# Adenylate kinase and a three-helix minibinder: a case study in recognition

## The target and its site

The target is adenylate kinase, the enzyme that moves a phosphate group between adenine nucleotides. Every structure and every change in binding described here was computed from models, and none has been tested at the bench.

Target sequence: MNIILLGPPGSGKGTQAKMIADKYKVTHVSTGDILRENVRSGTPLGVEAKKFMDAGKLVPDALLIDIIKDRLAKDDVKGGWMLDGFPRTMPQAEALDKILPTLGQKIDVVLNIDVPDEELVKRVTGRRMCKCGTTYHVQFNPPKVEGKCDACGADLYQRADDNEETVKQRLSAYHAQTQPLIDYYNKRGIVATVLGVGDIKAIFGEVVKALDKRA

The site is a groove with mixed chemistry. The glycine-rich loop G10–T15 lies on one side. Next to it, the helix carrying D33, L35, R36, V39 and R40 offers positive charge, and the stretch from A49 to V59 offers a greasy surface around M53, L58 and V59. Further along, R159, A160, D161 and R170 form a charged patch.

The starting binder is a minibinder of 72 residues.

Starting binder: EEEEEEEEEERKYGEEMLQRFMRLFRRFLKELRGKMSKEEIMEQLMAIFDQFMGGEEYDDLRSRFFDFMKRQ

Modelled complex:
């Protein structure tokens, strides 16, 4: 089973991805991981990607699709894959459609983890961090003493980008790029949308129902 | 074991990438002064950062890069 994984930042997509990979024995293919590995190891494609990064430019779609094509040709994806972080644009989706048949592969399902923006804003803006690694939420998991870590007593802090304005900008960009993808794949009837609100295991239960319909 | 060693190497590489992006931002502020606003440079470099470091496991590095850029 070959899966496209979609979800906004802060949706818990990464947690669900791990659970899906474990249950369905599919290989989780993250574009960031592939890019970093190619750059680190100095592959011909990684050398080219590094040139764009160092110039302050996005890695072009043609290069990304070549890196993904090489990755999806490997034996460890023969049992199925889950692509995460690509496609993120319509040109990328169209490019993916051109290469998959050359590998004898197809997209079986587009799993869309949907979270209302208000919920994501609340999750992120209420988050509080300690240097010791402990995390809190002012509403959902508050510390015993406001502004203090229960474990070590240090002052809690908010990440610089966990403010409402920054979160809303990220979500606006995500929706502008992602809605056309959902529409595109929905014309084929392969989109499965799951509400990403609630308990992690309950959300995964809905994911399993959606994916089992497509197995 | 091997899992802990791989996680440590991944963390070190993430830190190296962060330092690389920080140096790139300083360079762009100097070279593109008067051609691009600080906010435009931040947006451009964050998009590239997200290509390489976009997973939830890198949210802390992302936040540190954002804070660094804001403070420059």
């Amino acid at each position: 089973m070959n899966i496209i994984l979609l979800g906004p930042p802060g949706s818990g997509k990464g947690t669900q991805a791990k659970m899906i990979a474990d249950k369905y024995k599919v290989t989780h293919v993250s574009t960031g991981d592939i890019l970093r590995e190619n750059v680190r190891s100095g592959t011909p494609l990684g050398v080219e990607a590094k040139k764009f990064m160092d110039a302050g430019k996005l890695v072009p779609d043609a290069l990304l699709i070549d890196i993904i094509k090489d990755r999806l040709a490997k034996d460890d994806v023969k049992g199925g894959w889950m692509l995460d972080g690509f496609p993120r644009t319509m040109p990328q989706a169209e490019a993916l459609d051109k290469i998959l048949p050359t590998l004898g592969q197809k997209i079986d399902v587009v799993l869309n983890i949907d979270v209302p923006d208000e919920e994501l804003v609340k999750r992120v803006t209420g988050r509080r961090m300690c240097k010791c690694g402990t995390t809190y939420h002012v509403q959902f998991n508050p510390p015993k003493v406001e502004g203090k870590c229960d474990a070590c007593g240090a002052d809690l802090y908010q990440r610089a980008d966990d403010n409402e304005e920054t979160v809303k900008q990220r979500l606006s960009a995500y929706h502008a790029q992602t809605q056309p993808l959902i529409d595109y794949y929905n014309k084929r009837g392969i989109v499965a949308t799951v509400l990403g609100v609630g308990d992690i295991k309950a959300i995964f239960g809905e994911v399993v129902k959606a994916l089992d319909k497509r197995a | 074991e091997e899992e802990e060693e791989e996680e440590e190497e991944e963390r070190k590489y993430g830190e190296e990438m962060l330092q690389r992006f920080m140096r790139l931002f300083r360079r762009f502020l100097k070279e593109l002064r008067g051609k691009m606003s600080k906010e435009e440079i931040m947006e451009q470099l964050m998009a590239i950062f997200d290509q390489f470091m976009g997973g939830e496991e890198y949210d802390d590095l992302r936040s540190r890069f954002f804070d660094f850029m804001k403070r420059q």

Its helix 1 lies along target R36, R40 and M53, its helix 2 covers M53 to V59, and its helix 3 runs from the glycine-rich loop to the R159–R170 patch. Each design below was built on the best one so far, called the parent sequence; mutations were kept only if the design replaced it.

## Helix 1 and the arginines

The first design was Y13E/L24W, both in helix 1. In the parent sequence, binder Y13 lay against target R36 and R40, while L24 made only slight contact with M53, D54 and G56. The double mutation is expected to reduce affinity, so the parent sequence stayed. E13 formed a salt bridge with R36 and W24 reached M53, but binder E10 lost its salt bridges to R36 and R40. Perhaps the new acid merely took over an arginine that E10 already served.

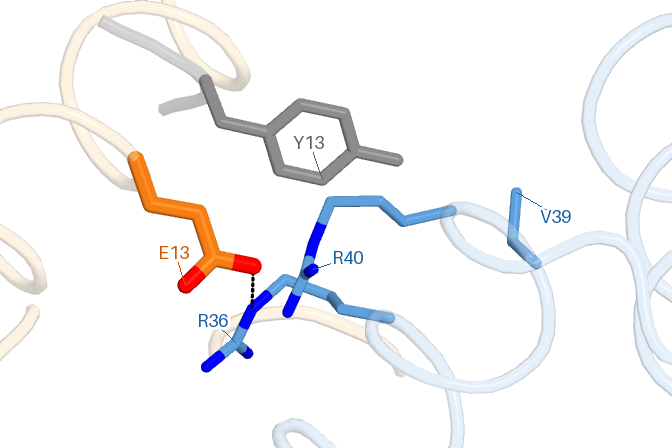
Y13E beside target R36, V39 and R40, with the old side chain in gray, the new one in orange and the target's residues in blue. Throughout, dashed lines are the polar contacts of just the one model drawn; some don't hold up in repeat predictions, and the text doesn't count them.

Next came R20W/Q44R/M53E. Binder R20 paired with target D54 and lay against M53, though near the positive K50; Q44 hydrogen-bonded to the backbone of G56; binder M53, in the loop after helix 2, rested on R36. The modelled interaction got weaker, and the parent sequence was retained. The binder shifted in the site. E53 gained salt bridges with K13 and R88, but E10 again lost both of its arginine partners, a cost the new pairs may not have repaid.

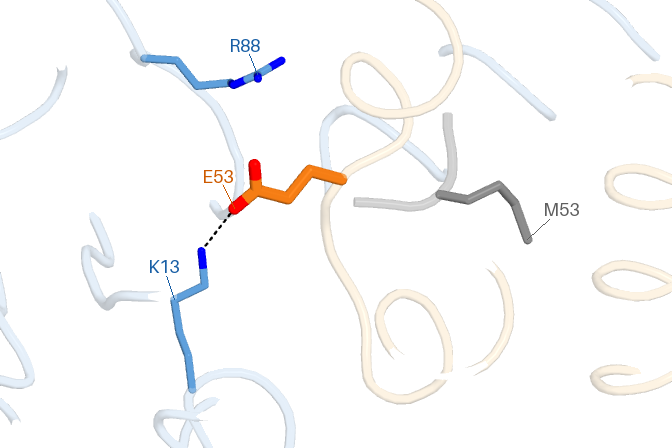
M53E near target K13 and R88, with the old binder laid onto the new pose.

F28L/D59E joined the end of helix 1 to helix 3. Binder F28 packed against target A55 and G56, and D59 only grazed R159. This pair is expected to enhance affinity, and it became the new parent sequence. L28 kept just a light touch on G56, while E59 formed a salt bridge with R170, despite lying near the acidic D161. The longer acid's reach to R170 is a plausible source of the gain, but the two mutations were not separated.

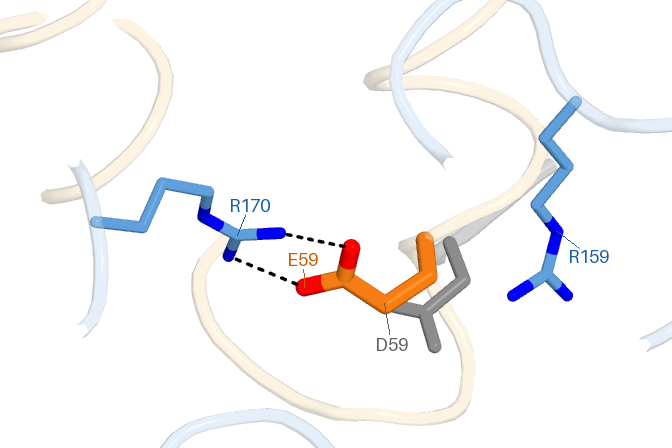
D59E beside target R159 and R170.

## Helix 2, the loop and the start of helix 3

D50W/Q51S/E56K followed. Binder D50 had slight contact with target R88. Q51 packed against L58 and V59 and hydrogen-bonded to the backbone of V59, and E56 did the same for the backbones of G12 and G14. A large loss of affinity is expected, and the parent sequence stood. The model no longer placed the binder reliably, so no new contacts can be read. K56 would bring positive charge towards K13, which may have contributed.

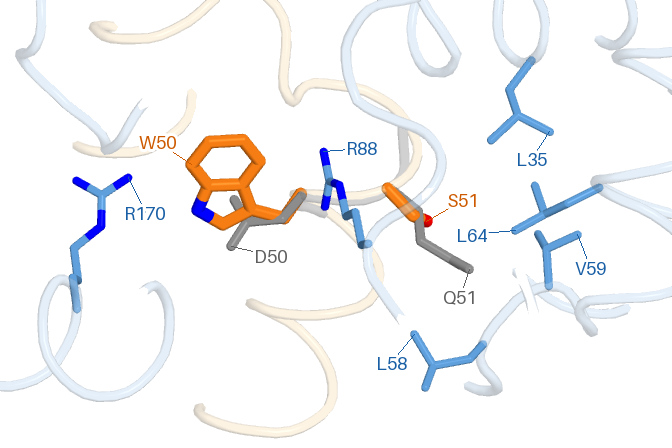
Q51S and D50W near target L58, V59 and R88, with the variant laid onto the earlier pose.

R20K/Q51L changed helices 1 and 2. Binder R20 lay against target M53 with K50 close by, and Q51 held its place on L58 and V59. The modelled interaction became far weaker, and the parent sequence was unchanged. Again the predicted placement was unreliable. Leucine cannot form the side-chain hydrogen bond that Q51 made to V59, which may be part of the reason.

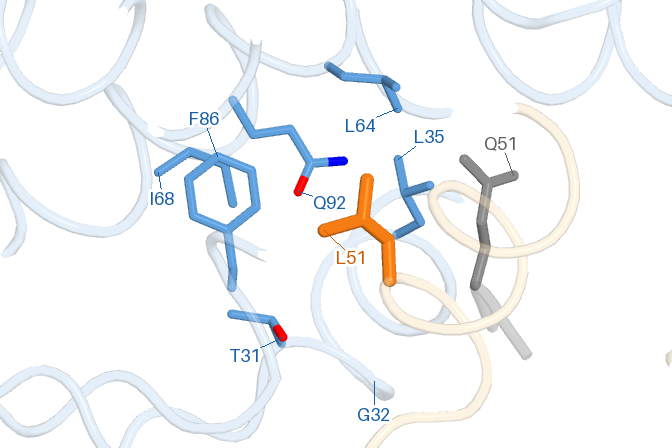
Q51L with target L35, L64 and F86 among the residues drawn.

Q44P/F52Y came next, both in helix 2. Binder Q44 bonded to the backbone of target G56. F52 filled a pocket of L35, M53 and V59, and its own backbone hydrogen-bonded to R36. This design is expected to bind much more weakly, leaving the parent sequence in place. The model gave no dependable arrangement. Proline commonly disrupts helices and has no side chain able to replace glutamine's hydrogen bond, a likely handicap here.

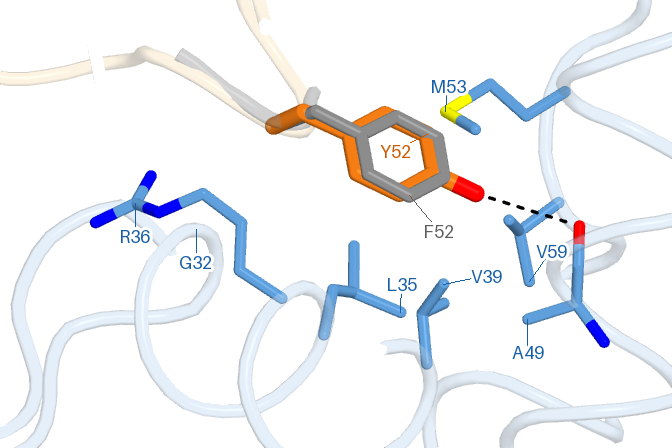
F52Y among target L35, R36, M53 and V59.

The same tyrosine returned in I48L/F52Y. Binder I48 packed against target M53, G56, K57 and L58, beside F52 in its pocket. Affinity is expected to fall sharply, and the parent sequence was kept. Yet this time the binder stayed put: L48 lost only K57, and Y52 kept all of F52's contacts and added a hydrogen bond to the backbone of A49. The contacts do not explain so large a drop.

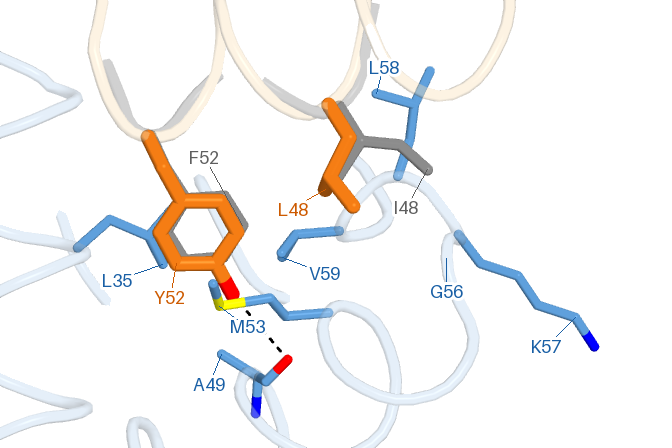
F52Y and I48L beside target A49, M53, L58 and V59.

A47V/E56P touched helix 2 and the start of helix 3. Binder A47 brushed target L58, while E56 held the backbones of G12 and G14. The modelled interaction weakened greatly, so the parent sequence carried on. No trustworthy placement emerged. Proline cannot supply the hydrogen bonds that E56's side chain made to the glycine-rich loop, and that may matter.

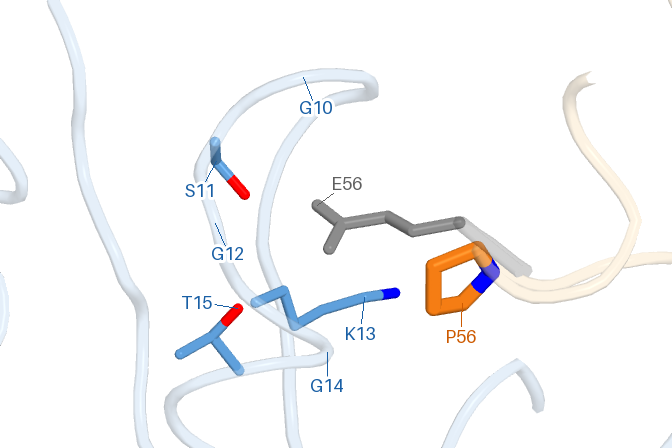
E56P at the target's G10–T15 loop, with the variant laid onto the earlier pose.

R27E/I48F/D60Q spread over all three helices. Binder R27 hydrogen-bonded to the backbone of target D54, I48 sat on the M53–L58 surface, and D60 hydrogen-bonded to Y157. Much lower affinity is expected, and the parent sequence held. The binder's position was again uncertain. Phenylalanine is bulkier than isoleucine and may not fit the same surface, though any of the three mutations could be responsible.

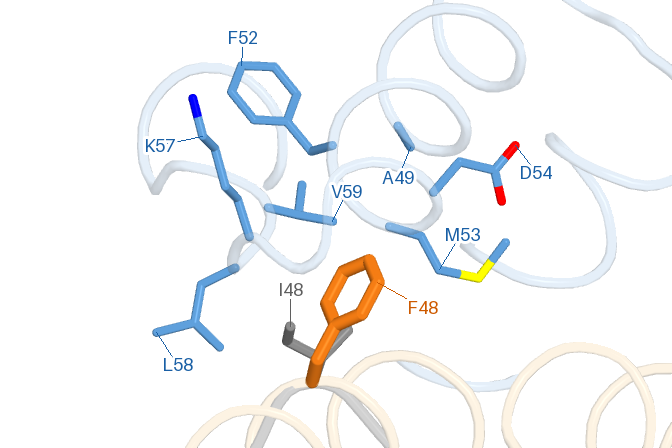
I48F near target M53, K57 and L58, with the variant laid onto the earlier pose.

M53Q/E57V altered the loop and helix 3. Binder M53 rested on target R36, and E57 lay near the like-charged D33. The design is expected to reduce affinity, and the parent sequence remained. Q53 had only faint contact with S30, G32, D33 and R36, and V57 had no steady contact. Binder E56 also let go of G12, and M17 of target M53. Those losses may outweigh any relief from removing a negative charge near D33.

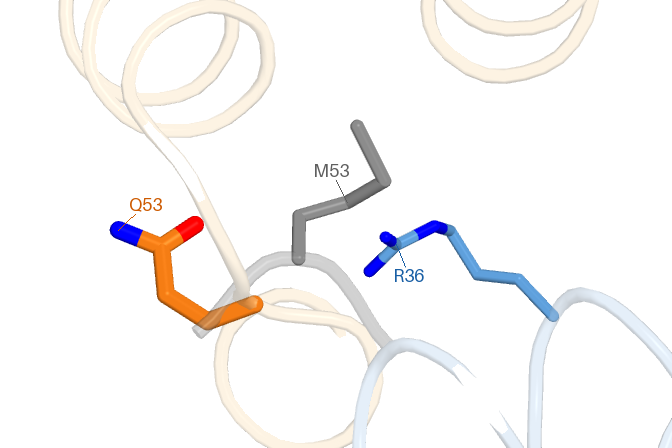
M53Q beside target R36.

## The middle of helix 1

E4T/R20E/L24I returned to the first helix and the tail before it. Binder E4 touched nothing on the target, R20 sat on target M53 near the positive K50, and L24 had slight contact with M53, D54 and G56. The modelled interaction became stronger, and this design became the parent sequence. I24 now packed against M53 and D54, and M17 reached R36. E20 lay near the acidic D54, but removing a positive charge beside K50 may have helped more than that cost. The three mutations cannot be credited separately.

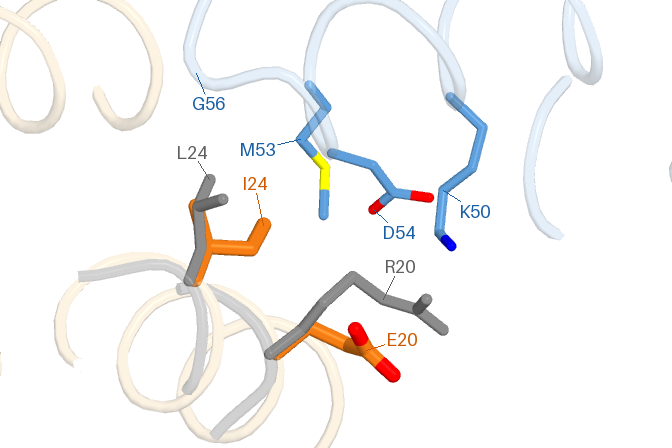
R20E and L24I near target K50, M53 and D54.

Y13F/Q44R tested two positions again. In the new parent sequence, binder Y13 packed against target R36 and R40 and hydrogen-bonded to the backbone of R40, while Q44 bonded to the backbone of G56. Affinity is expected to be essentially unchanged, and the parent sequence was retained. F13 kept both arginines and added V39, whereas R44 only skimmed G56. Keeping an aromatic ring over the arginines may have made up for the lost hydrogen bonds.

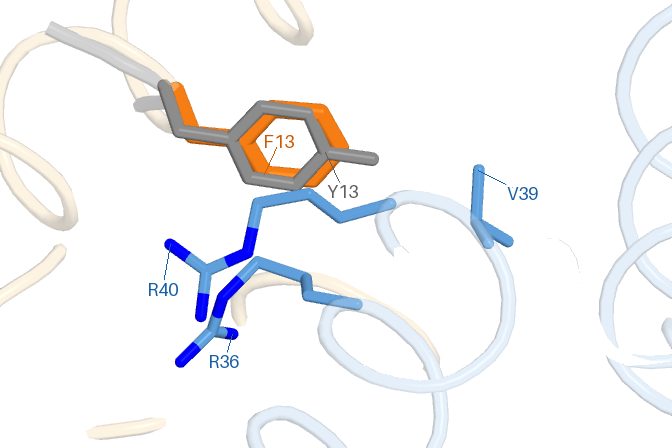
Y13F against target R36, V39 and R40.

## Helices 2 and 3 across the groove

A47M/D60Q paired helix 2 with helix 3. Binder A47 had its light contact with target L58, and D60 now formed a salt bridge with R159. The design is expected to reduce affinity severely, and the parent sequence stayed. Its placement could not be modelled with confidence. Glutamine is neutral and cannot keep a salt bridge with R159, a possible factor alongside the larger side chain at 47.

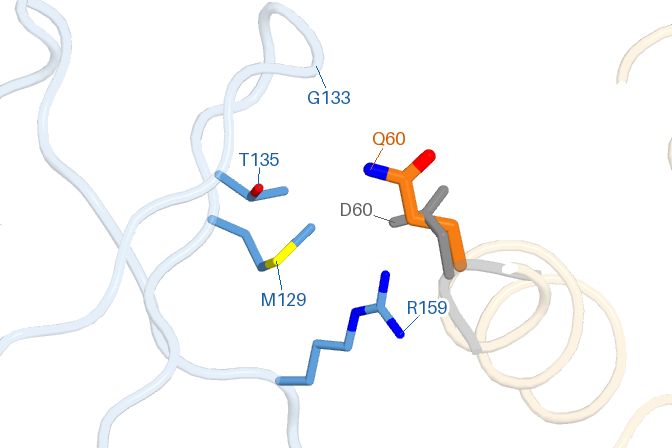
D60Q near target R159.

Q51N/F52A changed neighbours in helix 2: binder Q51, bound to target L58 and V59, and F52, in the pocket of L35, M53 and V59. The modelled interaction was far weaker, and the parent sequence was not replaced. No reliable pose remained. Alanine is much too small to fill the space of an aromatic ring, which probably contributed.

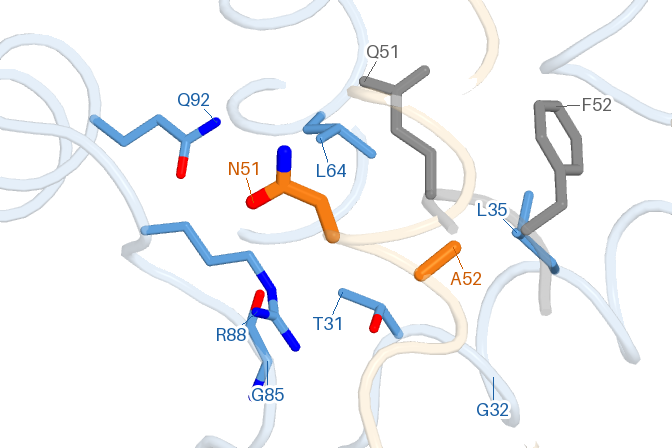
Q51N and F52A near target L35, L64 and R88.

L45A/F52Y kept an aromatic residue at 52. Binder L45 had only marginal contact with target G56, and F52 occupied its usual pocket. Weaker binding is expected, and the parent sequence stood. A45 touched nothing. Y52 preserved the pocket, packed against R36 as well and hydrogen-bonded to the backbone of A49, but binder Y13 lost its bond to the backbone of R40. Why the balance was unfavourable is not clear from these contacts.

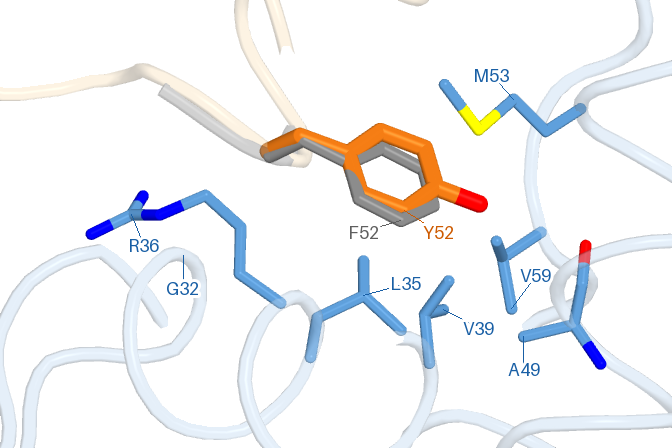
F52Y among target L35, R36, A49 and V59.

E10D/M53I put helix 1 and the loop together. Binder E10 made salt bridges with target R36 and R40, despite nearby D33, and binder M53 rested on R36. The pair is expected to reduce affinity, so the parent sequence was kept. D10 made no steady contact, and I53 only brushed R36. Aspartate is shorter than glutamate and may simply fall short of the arginines.

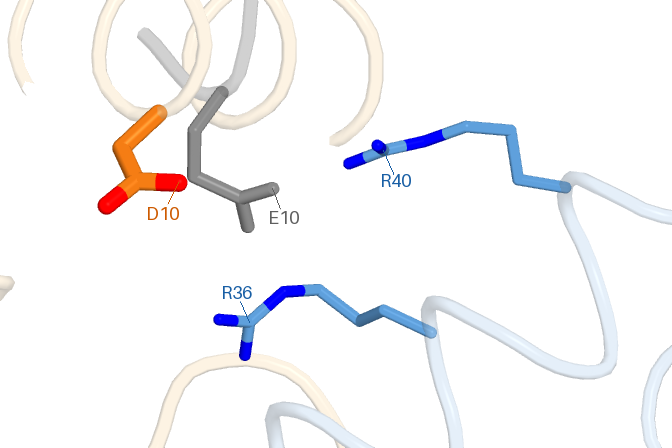
E10D beside target R36 and R40.

D50E/F66R joined helices 2 and 3. Binder D50 lightly touched target R88, and F66 packed against A160 and D161. The modelled interaction became much weaker, and the parent sequence was unchanged. The binder shifted, neither new side chain had steady contact, and M17 lost R36 and M53. Arginine gives up the aromatic packing of F66, a likely part of the loss.

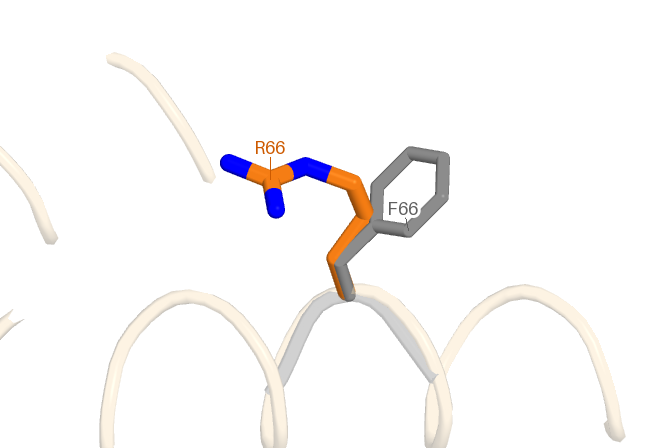
F66R with the old binder laid onto the new pose, where no target residue is close enough to be drawn.

The best design overall therefore carries F28L/D59E and E4T/R20E/L24I, and is predicted to bind better than the starting binder.

Final binder: EEETEEEEEERKYGEEMLQEFMRIFRRLLKELRGKMSKEEIMEQLMAIFDQFMGGEEYEDLRSRFFDFMKRQ

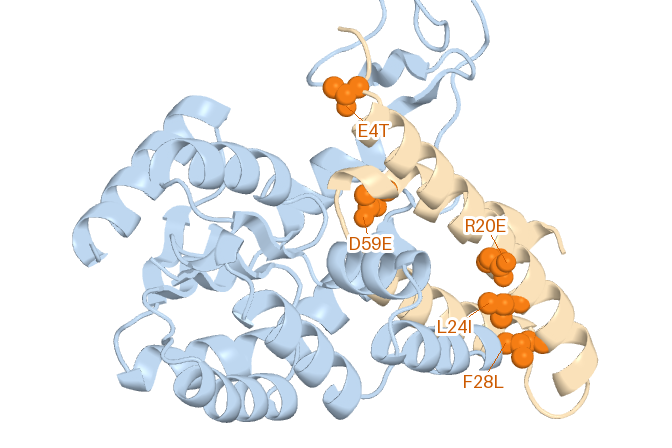
The whole final complex, with the target in pale blue, the binder in pale orange and the side chains that differ from the start as orange spheres.

## What this target wants from a binder

The predictions favor an acid long enough to reach target R36 and R40: glutamate at binder position 10, with an aromatic residue at 13. Tyrosine and phenylalanine seemed interchangeable there, although F13 was modelled only with Q44R. Around target M53, they favor isoleucine at 24 and glutamate at 20, with the credit shared.

Helix 2 is the least forgiving part. I48, Q51 and F52 cover M53 to V59, and every replacement modelled there came with a predicted loss, always alongside another mutation. The safest choice is to keep all three, including phenylalanine rather than tyrosine at 52, even though the contacts do not show why. A47 is best left small, and proline avoided at 44 and 56.

At the glycine-rich loop, E56 suits the exposed backbone. In the charged patch, acids at 59 and 60 can pair with R170 and R159, while F66 supplies packing on A160 and D161. Methionine remains the favored residue at 53, where even new salt bridges from glutamate came with a weaker prediction. More broadly, a new contact is worth little if it costs an established one elsewhere.